# Mutating a nanobody against ribosomal protein bL25

The target was large ribosomal subunit protein bL25 from Chloroflexota.

Target sequence: MESTLLKAQTRTVISKGLNRLRRDGLLPGVLYGTNMDPIALQLPAHEAGQILTRLQGTVLIDLEVDGQNHTTIVRELQKDVLKGNPLHVDFMAVDMEQVLTITVPITLVGESPAVATGEYAVMTSLYDLEVECLPKDIINSIEVSVEGLTDLGDTILVSDVNVPEGVNILTDLEEAVARVAYAGIVEVEEEETDEEGLELDAEDVEVIEKGKGADDDFEEASDNDESTE

Starting nanobody, numbered sequentially rather than by an antibody scheme: QVQLQESGGGLVQAGGSLRLSCAASGSLDRFLLVGWYRQAPGKEREFVAGIDRNGIKTYADSVKGRFTISRDNDTVYLQMNSLKPEDTAVYYCAAVAALEYAEDGRLGYWGQGTQVTVSS

Every structure and binding effect described here was predicted by computer, not measured.

## p.Leu32Lys + p.Gly108Leu

In the starting nanobody, the first template, CDR1 residue Leu32 lay against target Val30, Tyr32 and Asp90, while Gly108 in CDR3 grazed target Pro38. Predicted binding was far weaker. No reliable pose emerged. A charge beside valine and an aromatic ring was probably costly, although this mutant could not separate the two mutations.

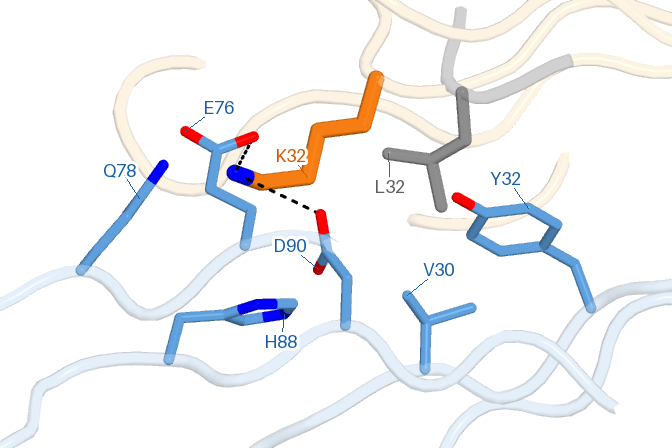
The p.Leu32Lys site near target Val30, Tyr32 and Asp90, with the old side chain gray, the new orange and target residues blue. Dashes in these pictures mark polar contacts in a single prediction; the text counts only contacts that most of the models share.

## p.Leu32Pro + p.Leu99Val

Leu32 changed alongside CDR3 residue Leu99, which touched target Arg11, Ile14, Leu18, Pro28, Val30 and His88. The pair was predicted to weaken binding greatly. The nanobody could not be placed confidently; proline may have distorted CDR1, and valine may have lacked reach.

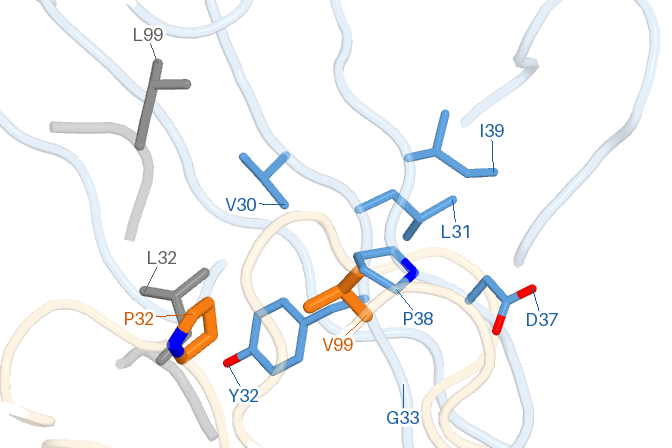
The p.Leu32Pro + p.Leu99Val mutant overlaid on the template's pose, near target Val30, Tyr32 and Pro38.

## p.Leu33Met + p.Ile56Gln

Leu33 in CDR1 rested on target Tyr32, and Ile56 in CDR2 on target Thr101. Predicted affinity was lower. In a shifted pose, Met33 added target Thr34, but Gln56 only brushed target Arg75 and Thr101, suggesting that a polar amide packed poorly there.

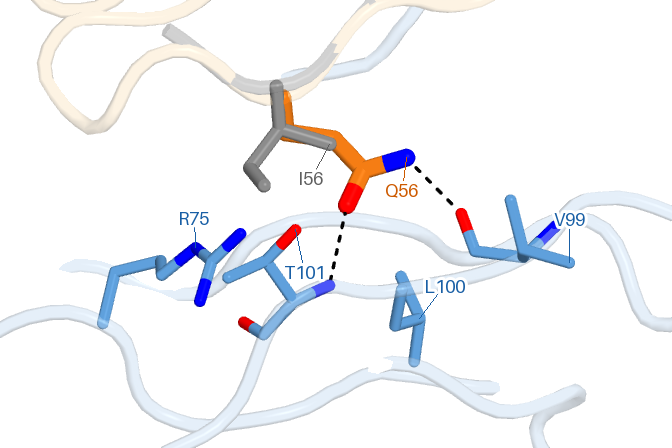
The p.Ile56Gln site near target Arg75 and Thr101, with the template overlaid on the new pose.

## p.Ile56Leu + p.Glu103Asp

Ile56 contacted target Thr101, while Glu103 in CDR3 scarcely reached target Ser15. Predicted binding was stronger, and this mutant became the template. The nanobody shifted, seating Leu56 against target Arg75, Met92, Leu100 and Ile102 and pairing the Lys57 backbone with that of target Thr101. Asp103 merely grazed target Ile14, so leucine's fit to a largely hydrophobic patch seemed the likelier cause.

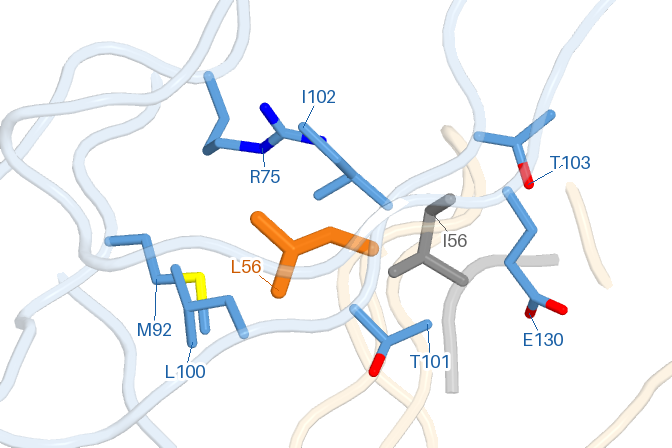
The p.Ile56Leu site with target Arg75, Met92, Leu100 and Ile102.

## p.Asn54Leu + p.Gly55Ser

In CDR2, Asn54 lightly touched target Arg75, and Gly55 skimmed target Thr101, Ile102 and Thr103. The mutations were predicted to strengthen binding, and both entered the template. As the pose adjusted, Leu54 settled against target Arg75 and framework Lys64 against target Val99, while Ser55 stayed peripheral. Packing along arginine's hydrocarbon stem may have helped, as might a change in loop shape.

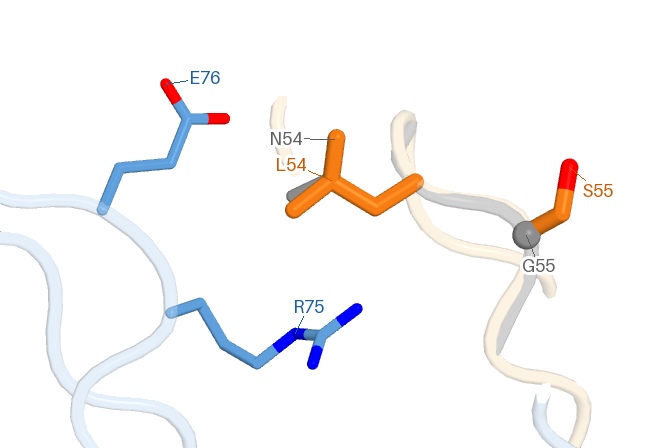
The p.Asn54Leu + p.Gly55Ser sites near target Arg75 and Glu76, with the previous template overlaid on the new pose.

## p.Leu56Glu + p.Tyr59Asp

Leu56 occupied the patch around target Met92, and Tyr59 in CDR2 made a backbone hydrogen bond to target Gln98. Predicted affinity was much lower. Glu56 formed a salt bridge with target Arg75 and a hydrogen bond with Thr103, but Asp59 had no steady partner and the Lys57 backbone pairing vanished. The new polar bonds apparently could not repay these losses and the missing hydrophobic packing.

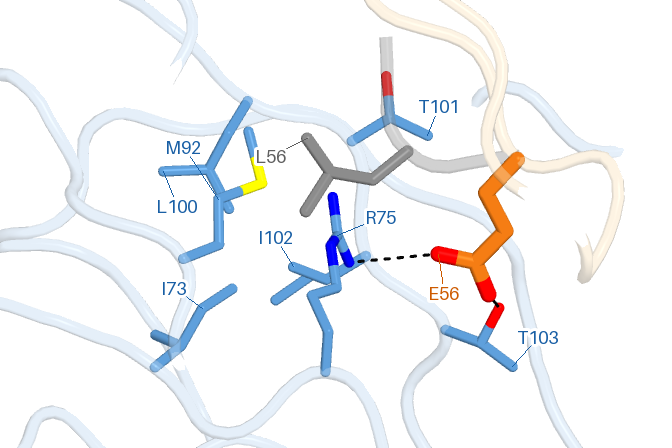
The p.Leu56Glu site with target Arg75, Met92 and Thr103.

## p.Leu56Lys + p.Leu99Ile

Leu56 sat in that same patch, while Leu99 met target Arg11, Ile14, Leu18 and His88. Binding was predicted to weaken sharply. Lys56 made a salt bridge with target Glu130 but left Met92 and Leu100, and the backbone pairing was again lost. Ile99 touched target Leu18, Val30 and His88. Neither charge seemed to suit position 56, though neither was tested alone.

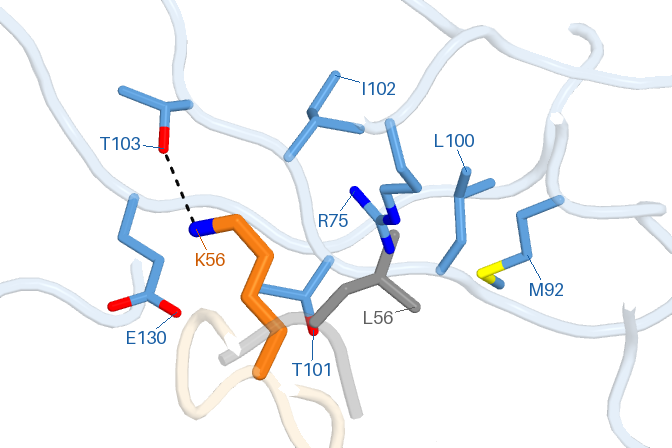
The p.Leu56Lys site with target Ile102, Thr103 and Glu130.

## p.Val96Gly + p.Leu99Ile

Val96 in CDR3 leaned on target Tyr32 and Pro38, and Leu99 on the surface around target Leu18. Predicted binding was far weaker. No dependable pose was found. Glycine plausibly removed packing and loosened the loop, but Ile99, shared with the previous mutant, was also suspect.

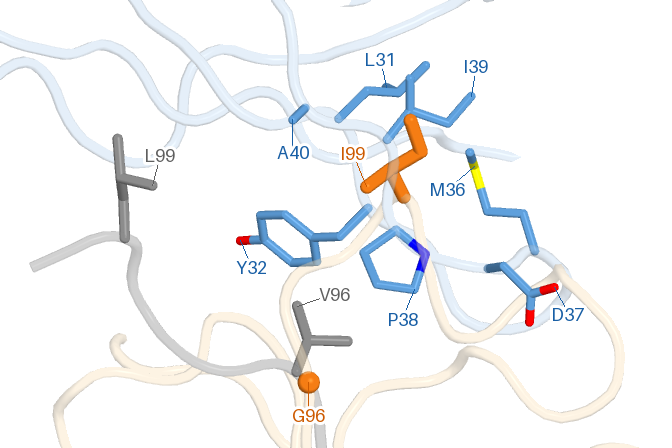
The p.Val96Gly + p.Leu99Ile mutant overlaid on the template's pose, near target Tyr32 and Pro38.

## p.Ser55Gly + p.Leu56Ile

Ser55 grazed target Thr101, and Leu56 contacted target Arg75, Met92, Leu100 and Ile102. Restoring both starting residues lowered predicted affinity. Ile56 kept the same partners, though the pose moved and Lys64 left target Val99. Isoleucine's branching near the backbone or glycine's flexibility could have been responsible.

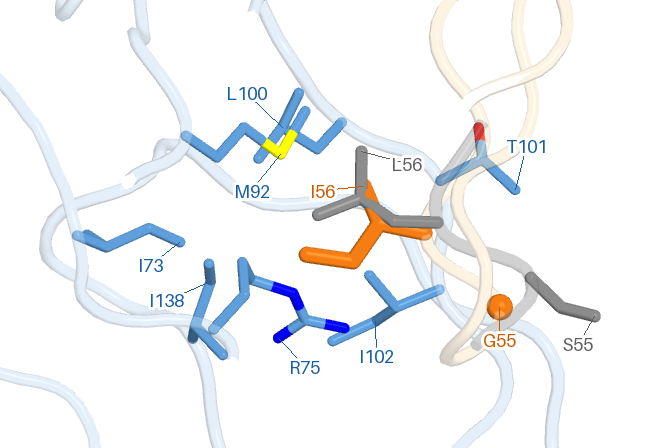
The p.Ser55Gly + p.Leu56Ile sites with target Arg75, Met92, Leu100 and Ile102.

## p.Leu32Ile + p.Leu107Ile

Leu32 touched target Val30, Tyr32 and Asp90; Leu107 in CDR3 touched target Ile14, Pro38 and Ala40. These swaps were predicted to weaken binding. Ile32 lost target Val30, Ile107 traded target Ile14 for Ile39, and Leu33 slipped off target Gly33 and Thr34. Because hydrophobicity hardly changed, side-chain shape probably mattered.

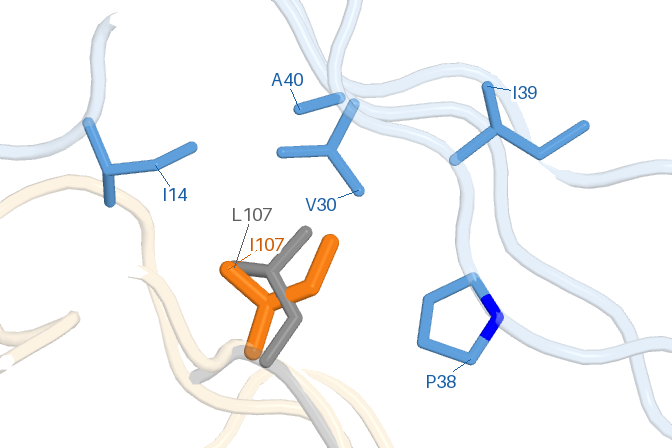
The p.Leu107Ile site with target Ile14, Pro38, Ile39 and Ala40.

## p.Leu32Glu + p.Leu54Met

Leu32 lay beside target Val30, Tyr32 and Asp90, and Leu54 against target Arg75. Predicted affinity was far lower. The pose was too uncertain to interpret, but glutamate would have brought negative charge to nonpolar surface beside target Asp90, a likelier problem than the conservative methionine.

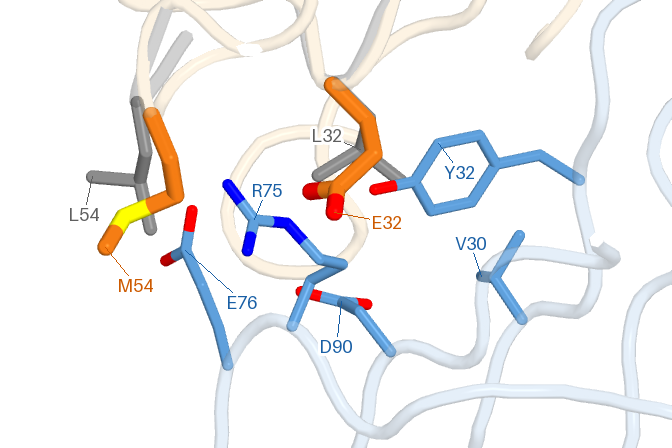
The p.Leu32Glu + p.Leu54Met mutant overlaid on the template's pose, near target Tyr32, Arg75 and Asp90.

## p.Leu56Ile + p.Asp103Glu

Leu56 covered the target's Met92 patch, whereas Asp103 had no stable contact. Predicted binding was weaker. The pose shifted, yet neither position changed partners, so the contacts did not explain the result. Both mutants that restored Ile56 had fared worse, hinting at a preference for leucine.

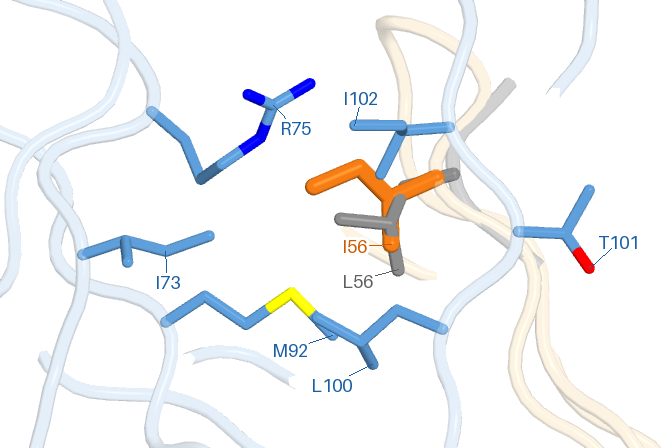
The p.Leu56Ile site with target Arg75, Met92, Leu100 and Ile102.

## p.Thr58Val + p.Gly108Leu

Thr58 in CDR2 rested on target Gln98, and Gly108 just reached target Pro38. Predicted affinity was higher, making this the template. With a shift in pose, Val58 added target Thr34 and Leu108 packed against target Pro38. Either gain in nonpolar contact could have helped. Leu108's acceptance here also pointed to Lys32 as the first mutant's main problem.

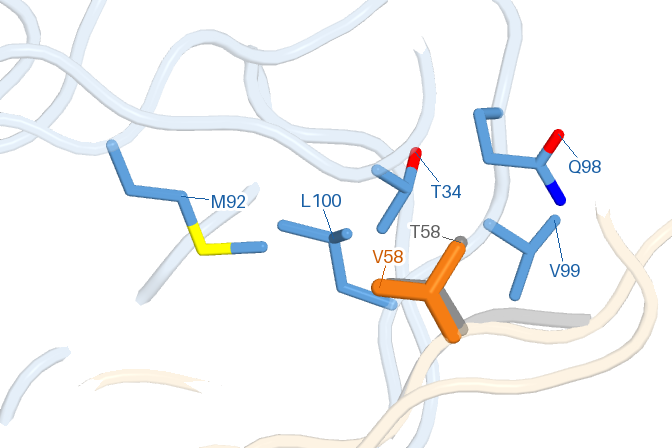
The p.Thr58Val site with target Thr34 and Gln98.

## p.Leu99Tyr + p.Gly105Ser

In CDR3, Leu99 now contacted target Leu18 and His88, and Gly105 skimmed target Ile14 and Ser15. Predicted binding was essentially unchanged, and the template stayed. Tyr99 kept both partners and hydrogen-bonded to target Arg22, while Ser105 remained marginal. That gain was perhaps offset as nanobody Glu100 approached the like-charged target Glu76 and Leu32 lost target Val30.

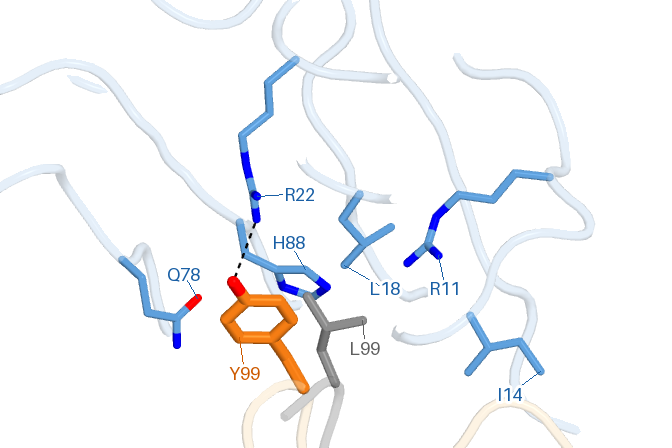
The p.Leu99Tyr site with target Leu18, Arg22 and His88.

## p.Tyr59Phe + p.Leu107Met

Tyr59 bonded through its backbone to target Gln98, and Leu107 lay on target Ile14, Pro38 and Ala40. Predicted affinity held about level, so neither mutation was kept. Phe59 preserved the bond, which needed no hydroxyl. Met107 met target Val30, Pro38, Ile39 and Ala40, apparently a comparable hydrophobic fit.

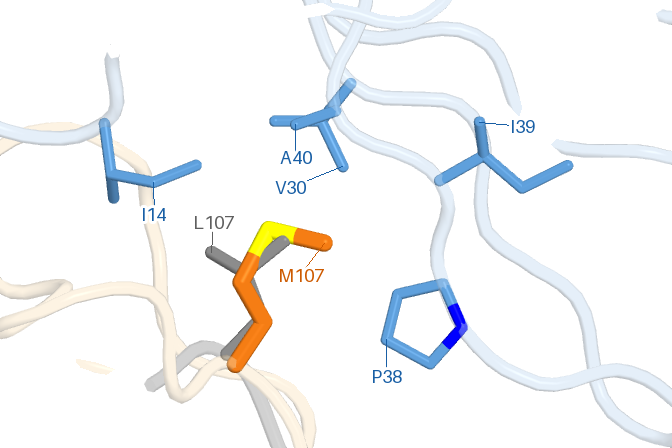
The p.Leu107Met site with target Val30, Pro38, Ile39 and Ala40.

## p.Leu54Ser + p.Val96Thr

Leu54 contacted target Arg75, and Val96 target Pro38. The pair left predicted binding about the same and was not adopted. Ser54 only brushed target Arg75, while Thr96, similar to valine in shape, touched target Tyr32 and Pro38. Either Leu54's packing mattered little or the two changes cancelled.

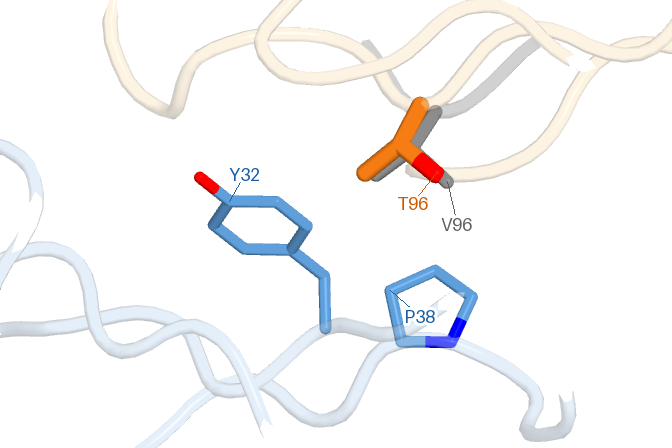
The p.Val96Thr site with target Tyr32 and Pro38.

## The final design

The best design carried p.Asn54Leu + p.Gly55Ser + p.Ile56Leu + p.Thr58Val + p.Glu103Asp + p.Gly108Leu. Its interface was modelled confidently, and its predicted binding was far stronger than the starting nanobody's.

Final sequence: QVQLQESGGGLVQAGGSLRLSCAASGSLDRFLLVGWYRQAPGKEREFVAGIDRLSLKVYADSVKGRFTISRDNDTVYLQMNSLKPEDTAVYYCAAVAALEYADDGRLLYWGQGTQVTVSS

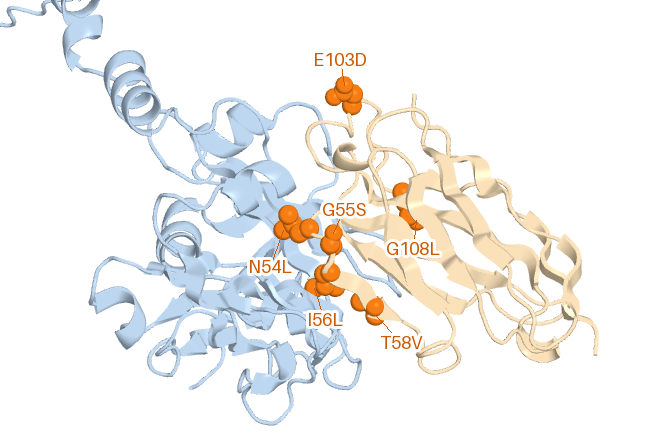
The final complex, with the target pale blue, the nanobody pale orange and side chains that differ from the start as orange spheres.

## What the predictions favored

Mutations came in pairs, so single-position preferences remained inferences. The predictions favored well-shaped hydrophobic side chains: leucine at nanobody position 32 against target Val30 and Tyr32, and at 56 against target Met92, Leu100 and Ile102. Leu33, Val58 and framework Tyr37 and Phe47 gathered around target Thr34, while Val96, Leu107 and Leu108 covered target Pro38. Position 99 accepted leucine or tyrosine against target Leu18 and His88; threonine at 96 and methionine at 107 also appeared tolerable.

Polar contacts framed this packing. Nanobody Asp52, Arg53, Lys57 and Lys64 formed salt bridges with target Arg75, Glu76, Glu130 and Glu132, respectively, though none was tested by mutation. The backbones at 57 and 59 bonded to target Thr101 and Gln98.

The predictions disfavored mutants with charge at 32 or 56, even when position 56 gained a salt bridge. They also went against those with proline at 32, glutamine at 56, aspartate at 59, glycine at 96, or a β-branched residue in place of leucine at 32, 56, 99 or 107.